Mutating a helical minibinder against a Sphingobacterium sigma subunit

The starting design was a 64-residue minibinder that laid two helices across a mostly helical surface of its target, the RNA polymerase sigma subunit from Sphingobacterium.

Target sequence: MEQLDDTELFTRIQADDRYAFSELVNRYSDILFRFIQRRVSCIEDSEDILQEVFVSLWNQRLHITIAYSLYPYLFQTAKYKIIDWTINEQKKIVRAEKLLANFQEESTSPTSEEELLAKELAQLIDTEIEKMPTTMKSAFSLSRKEAMSIKDIASELALSEQTVKNNISLALGWLKLRFK

Starting design: MLSKKERIEILEEKVDEEFEEAFDSIIKNPPPDEKELKAKLMEEPNKFHKEFEERKDKILAEPE

Computed backbone of the complex, before any changes:
């Protein structure tokens, strides 16, 4: 099974051979996952996209043709899934920005509804922070939640100040894409 | 000496690297409108797939 090239393997997959499909998954899982995770840092979302790519191949197996390898189909599918994920994350950011804008009316005594909206926005922001790569998440969390200086964050994480600045900038870009 | 198959496999990876650079460029300076962002991002897989197909066809057309 491992010795079959992609065209032979795919012919068996078109005949509903689940062992051939499992071999394809073994062949491509690592490189697809690494590709996905460069754009989708949340492990759970990356795993979901990876699964969707292989499910798409299985569901479309009778409707596609390949020349030499399944690589172009698998990676093209992954690219579309990553883009869909990015747009859906942008929608979360826009919704959170609308909630924040509505909440920023000049009030020193928020109502129960305003408190609920603020809690929902904080949860959305926290969810996005948890999706960040570890260094980016750590640097941004220390900056935002602990009000630590760049110098203190660098000491805490054992990183250079430039690396901390870069990660905070990337975290802000991450959130701006998602909460614009 | 690389076979046509091996050259096509290398081309696949090269085109994906070019896609990644274009994707990163868009994300670093995204348009403010969601529809514009989606349209711009969705353009890139199609563009690079077309370029891949054109380069692949040139490899396949070469004499042995």
């Amino acid at each position: 099974m491992e010795q079959l090239d992609d065209t032979e393997l795919f012919t068996r997959i078109q005949a509903d051979d689940r062992y051939a499909f499992s071999e394809l998954v073994n062949r491509y899982s690592d490189i697809l996952f690494r590709f996905i995770q460069r754009r989708v840092s949340c492990i759970e979302d990356s795993e979901d996209i990876l699964q969707e790519v292989f499910v798409s191949l299985w569901n479309q197996r009778l409707h596609i043709t390949i020349a030499y390898s399944l690589y172009p189909y698998l990676f093209q599918t992954a690219k579309y899934k990553i883009i869909d994920w990015t747009i859906n994350e942008q929608k979360k950011i826009v919704r959170a920005e609308k909630l924040l804008a509505n909440f920023q009316e000049e009030s020193t005594s928020p109502t129960s509804e305003e408190e609920l909206l603020a809690k929902e926005l904080a949860q959305l922001i926290d969810t996005e922070i948890e999706k960040m790569p570890t260094t980016m998440k750590s640097a941004f969390s220390l900056s935002r939640k602990e009000a630590m200086s760049i110098k203190d964050i660098a000491s805490e994480l054992a990183l250079s100040e430039q690396t901390v600045k870069n990660n905070i900038s990337l975290a802000l870009g991450w959130l701006k894409l998602r909460f614009k | 000496m690389l076979s046509k198959k091996e050259r096509i496999e290398i081309l696949e990876e090269k085109v994906d690297e070019e896609f990644e650079e274009a994707f990163d460029s868009i994300i670093k300076n995204p348009p403010p409108d969601e529809k514009e962002l989606k349209a711009k991002l969705m353009e890139e897989p199609n563009k690079f797939h077309k370029e891949f197909e054109e380069r692949k066809d040139k490899i396949l057309a070469e004499p042995e």

The binder's first helix ran from the target's Tyr68 past Tyr71 and Phe35 to Arg39, while the second covered Gln76, Tyr80, Ile83 and Ile87. All structures and binding effects here were model predictions, and experiments might show otherwise. Mutations always refer to the binder.

1. Glu12Asn, in the first helix, greatly improved predicted binding. The glutamate had hydrogen-bonded to the target's Ser69 and rested against Tyr71 and Pro72, whereas asparagine kept only the Tyr71 contact. Lost contacts did not explain the gain, but a short, neutral side chain may have been easier to accommodate there. This candidate became the running best.

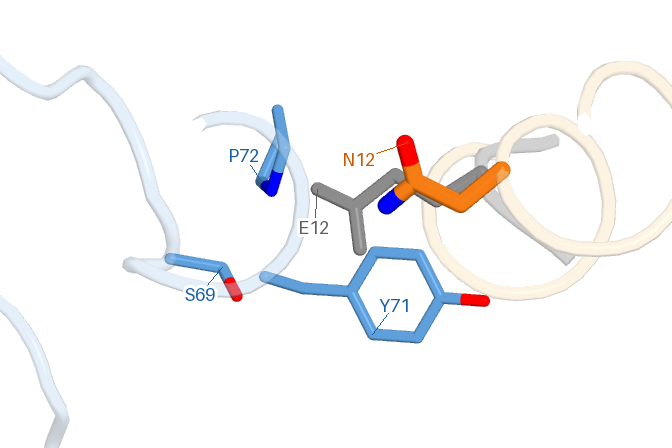
Glu12Asn beside Ser69, Tyr71 and Pro72, with the old side chain gray, the new one orange and target residues blue. Each close-up shows one of several predicted models, with close polar atoms joined by dashes; the text goes by what most predictions agree on, which may be fewer bonds.

2. With Glu34Phe, in the second helix, computed binding went down sharply. Glu34 had lain against the target's Ile87 and formed a salt bridge with Lys91. The mutant could not be placed reliably on the target, perhaps because a rigid aromatic ring fitted this spot poorly.

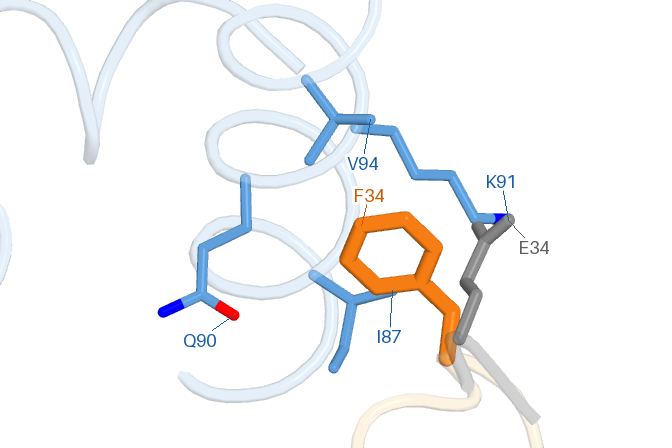
Glu34Phe with the target's Ile87, Gln90, Lys91 and Val94.

3. Asn12His+Glu13Gln, both in the first helix, gave weaker predicted binding. Histidine reached the target's Pro72 as well as Tyr71, while position 13 only grazed Tyr71 before and after. Elsewhere, the binder's Phe52 lost touch with Pro72, and its Leu60 with Tyr68. The larger ring may have nudged the second helix away, although neither mutation was tested alone.

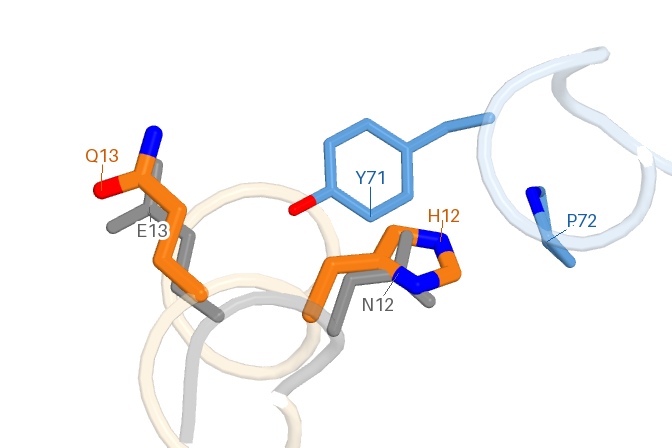
Asn12His+Glu13Gln near the target's Tyr71 and Pro72.

4. Lys5Glu, early in the first helix, was predicted to diminish binding. Lysine had leaned on the target's Tyr68, as its long hydrocarbon stem allows, but glutamate found no lasting partner. The binder's Asp16 also shifted its packing from Tyr71 to Phe35, and its Phe52 left Pro72, suggesting a disturbance beyond the mutated site.

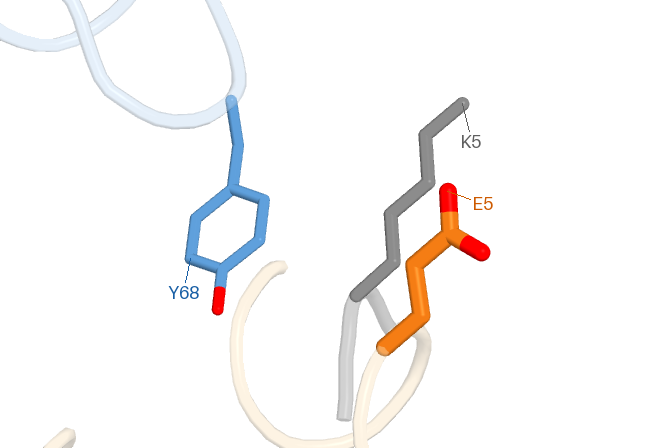
Lys5Glu next to the target's Tyr68.

5. Phe19Glu left predicted binding far weaker. From the middle of the first helix, the ring had nestled among the target's Phe35, Lys79 and Ile83. No trustworthy complex emerged with glutamate, probably because a charge had replaced a ring in largely nonpolar surroundings.

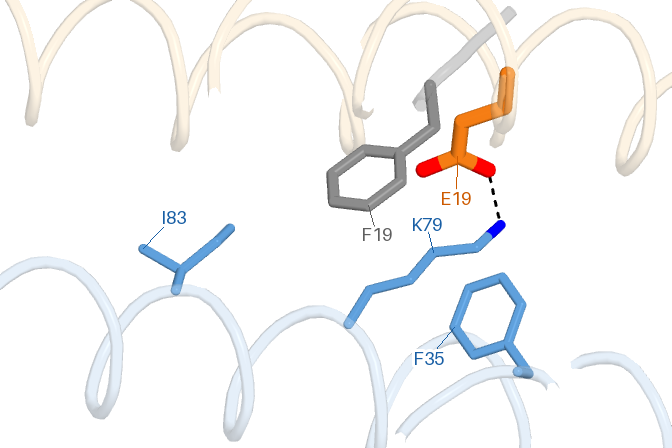
Phe19Glu among the target's Phe35, Lys79 and Ile83.

6. For Lys38Leu, in the second helix, predicted binding was greatly reduced. Lysine had packed against the target's Ile87, seemingly a good neighbor for leucine, yet the mutant's placement was uncertain. That contact alone did not account for the loss; lysine's flexibility or charge may have mattered.

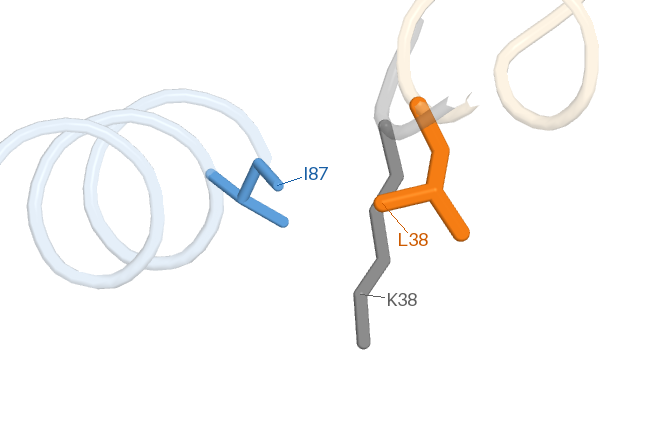
Lys38Leu by the target's Ile87, with the variant laid onto the earlier design's pose.

7. Phe23Trp+Lys38Tyr, one mutation in each helix, sent computed binding steeply down. Phe23 had sat among the target's Arg39, Ile82, Ile83 and Thr86, and Lys38 on Ile87. The model settled on no dependable arrangement. Tryptophan may have been too large, but replacing Lys38 had already proved costly by itself.

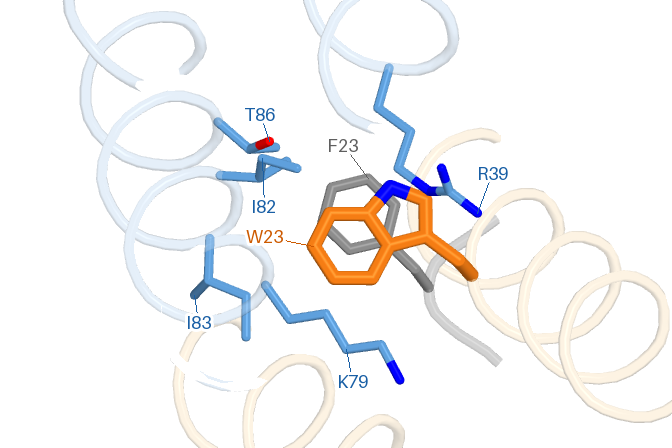
Phe23Trp amid the target's Arg39, Lys79, Ile82, Ile83 and Thr86.

8. Asp24Gln+Glu34Leu+Leu37Phe+His49Met was predicted to diminish binding severely. Asp24, in the first helix, and Glu34, in the second, had formed salt bridges with the target's Arg39 and Lys91. Further along, Leu37 had touched the target's Gln90, and His49 its Gln76. With two ion pairs removed, two packing residues altered and the resulting complex unresolved, no single cause could be picked out.

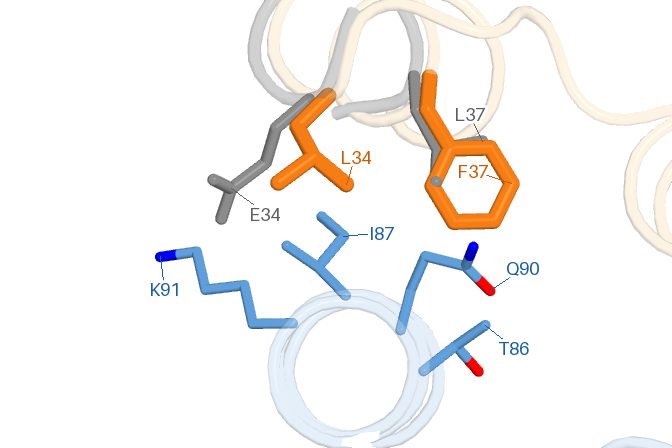
Glu34Leu and Leu37Phe facing the target's Thr86, Ile87, Gln90 and Lys91.

9. Ile8Leu+Met42Gln+Lys56Leu+Leu60Arg made predicted binding much weaker. Ile8 and Leu60, from opposite helices, had both met the target's Tyr68, Met42 had covered its Tyr80 and Ile83, and Lys56 had lacked a steady partner. The candidate had no convincing docked position. Putting polar groups at two hydrophobic contacts was a plausible cause, though not an isolated one.

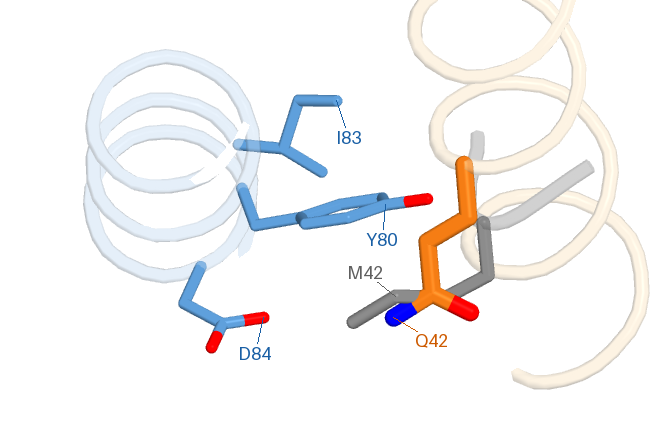
Met42Gln with the target's Tyr80, Ile83 and Asp84.

10. After Leu41Ile, in the second helix, computed binding went down by a large margin. Leucine had rested on the target's Ile83, and its isomer yielded no credible binding geometry. Isoleucine is similarly hydrophobic but branches closer to the backbone, so shape or lower helix propensity may have been responsible.

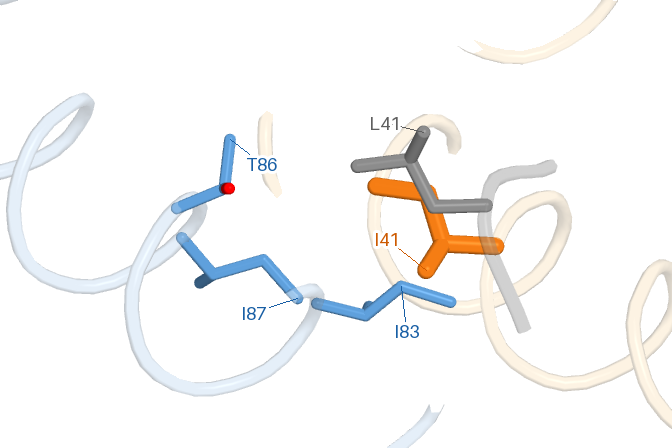
Leu41Ile near the target's Ile83, Thr86 and Ile87, with the variant superimposed on the earlier design's pose.

11. Met42Thr+Pro45Gly, both in the second helix, strongly reduced predicted binding. Both original residues had packed on the target's Tyr80 and Ile83, and Pro45 had also touched Lys79 and made a backbone hydrogen bond to Gln76. The mutant's position was left in doubt. Smaller residues probably removed nonpolar surface, and glycine may have loosened the backbone.

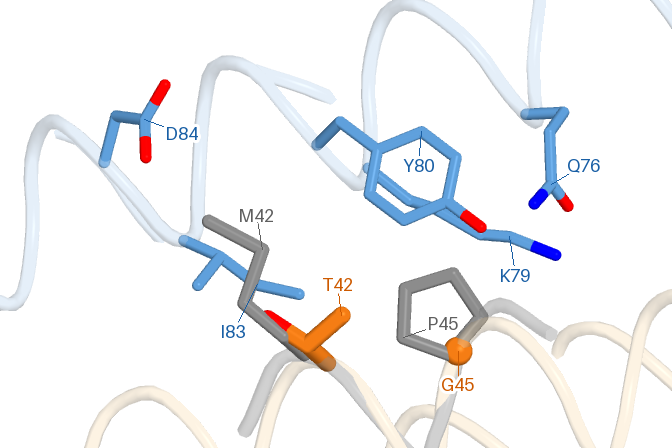
Pro45Gly+Met42Thr opposite the target's Gln76, Lys79, Tyr80, Ile83 and Asp84.

12. Glu9Ala+Asp16Asn, in the first helix, was predicted to boost binding greatly. Position 9 had no stable target contact in either form. Asn16 kept the hydrogen bond to the target's Tyr71, exchanged aspartate's salt bridge with Lys79 for a hydrogen bond, and packed on Phe35 instead of Tyr71. A neutral amide may have suited this aromatic neighborhood better, though alanine's helix-stabilizing tendency could also have contributed. Both mutations entered the running best.

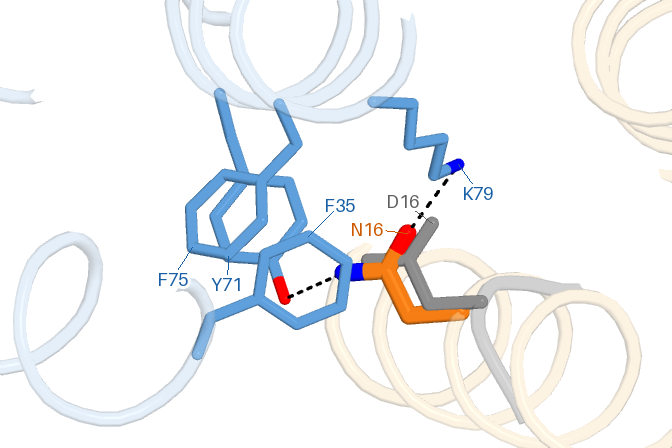
Asp16Asn among the target's Phe35, Tyr71, Phe75 and Lys79.

13. With Pro45Trp+Asn46Leu, predicted binding was far weaker. These second-helix neighbors had supplied proline's contacts with the target's Gln76, Lys79, Tyr80 and Ile83, plus asparagine's hydrogen bond to Tyr80. No reliable fit was found. Tryptophan may have crowded the site, and a leucine side chain cannot form hydrogen bonds.

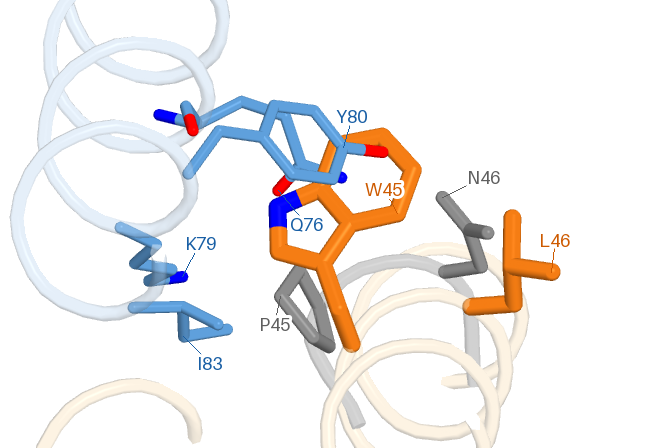
Pro45Trp+Asn46Leu against the target's Gln76, Lys79, Tyr80 and Ile83, with the variant laid onto the earlier design's pose.

14. Glu20Ile+Phe23Tyr+Glu34Ile+Asn46Asp improved predicted binding. In the first helix, Ile20 gave up salt bridges with the target's Arg38 and Arg39 but packed on both and on Phe35, while the binder's Glu17 took over pairing with Arg38. Tyr23 lost the Ile83 contact but hydrogen-bonded to Thr86. In the second helix, Ile34 lay on Gln90 and Lys91, giving up the Ile87 contact and the salt bridge, and Asp46 hydrogen-bonded to Gln76 as well as Tyr80. The four shared the credit and were carried forward together.

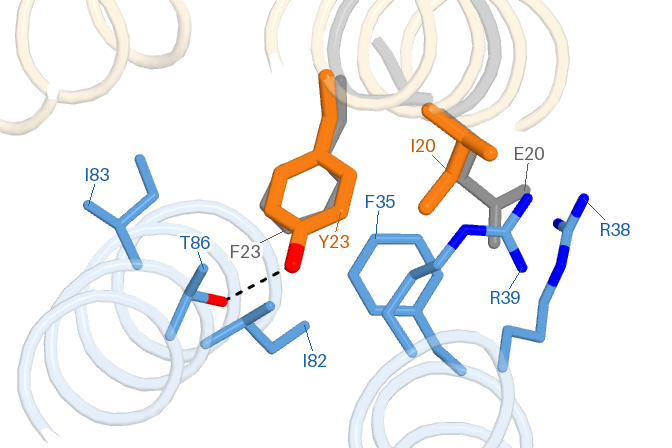
Phe23Tyr and Glu20Ile with the target's Phe35, Arg38, Arg39, Ile82, Ile83 and Thr86.

15. Under Glu18Lys+Tyr23Phe+Ile34Leu+Asp46Asn, computed binding went down. Position 18, in the first helix, had no steady partner either way, and Leu34 matched isoleucine's contacts. The reversions at 23 and 46 removed hydrogen bonds to the target's Thr86 and Gln76. Those losses were the likeliest explanation, despite a new salt bridge between the binder's Lys38 and the target's Asp84.

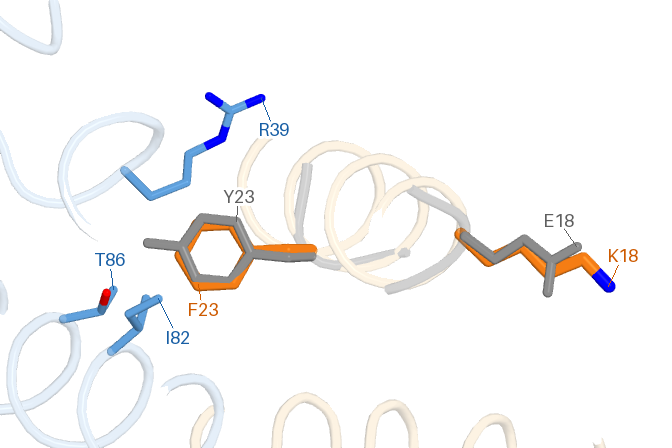
Tyr23Phe and Glu18Lys, shown with the target's Arg39, Ile82 and Thr86.

16. Asn16Trp greatly reduced predicted binding. In the running best, this first-helix asparagine had fitted against the target's Phe35 and Phe75 while hydrogen-bonding to Tyr71 and Lys79. Tryptophan gave no well-defined complex, presumably being too bulky and unable to reproduce both bonds.

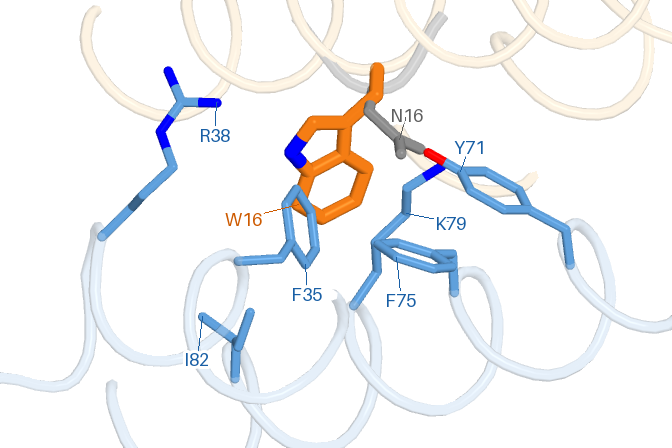
Asn16Trp near the target's Phe35, Tyr71, Phe75 and Lys79, with the variant superimposed on the earlier design's pose.

The best design overall was candidate 14, carrying Glu9Ala+Glu12Asn+Asp16Asn+Glu20Ile+Phe23Tyr+Glu34Ile+Asn46Asp. Its interface was modelled with confidence, and its predicted binding was far stronger than the starting design's.

Final design: MLSKKERIAILNEKVNEEFIEAYDSIIKNPPPDIKELKAKLMEEPDKFHKEFEERKDKILAEPE

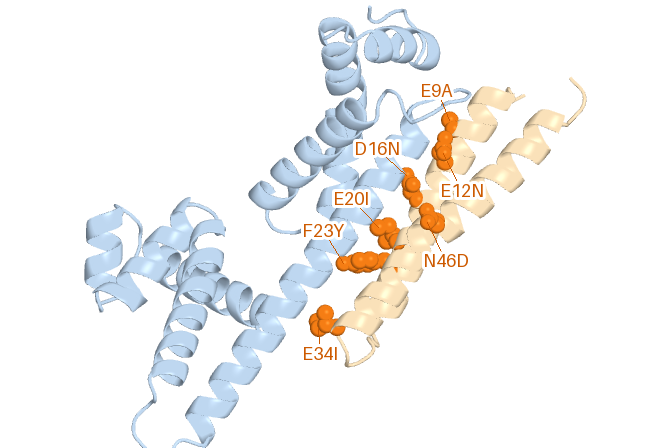
The whole final complex, with the target pale blue, the binder pale orange and side chains that differ from the start as orange spheres.

The predictions favored a binder with nonpolar residues around the target's Phe35, Tyr80 and Ile83: Phe19 and Leu41 most clearly, and probably Met42 and Pro45. They also favored keeping lysine at binder positions 5 and 38, and placing a small neutral amide at 12, beside the target's Tyr71. Combined mutations supported, less directly, asparagine at 16, isoleucine at 20 and 34, and hydrogen bonds from Tyr23 to the target's Thr86 and from Asp46 to its Gln76 and Tyr80. Salt bridges at 16, 20 and 34 appeared dispensable. The things to avoid were charge at 19, large aromatic rings at 16 and 34, and the assumption that one hydrophobic shape could stand in for another at 41.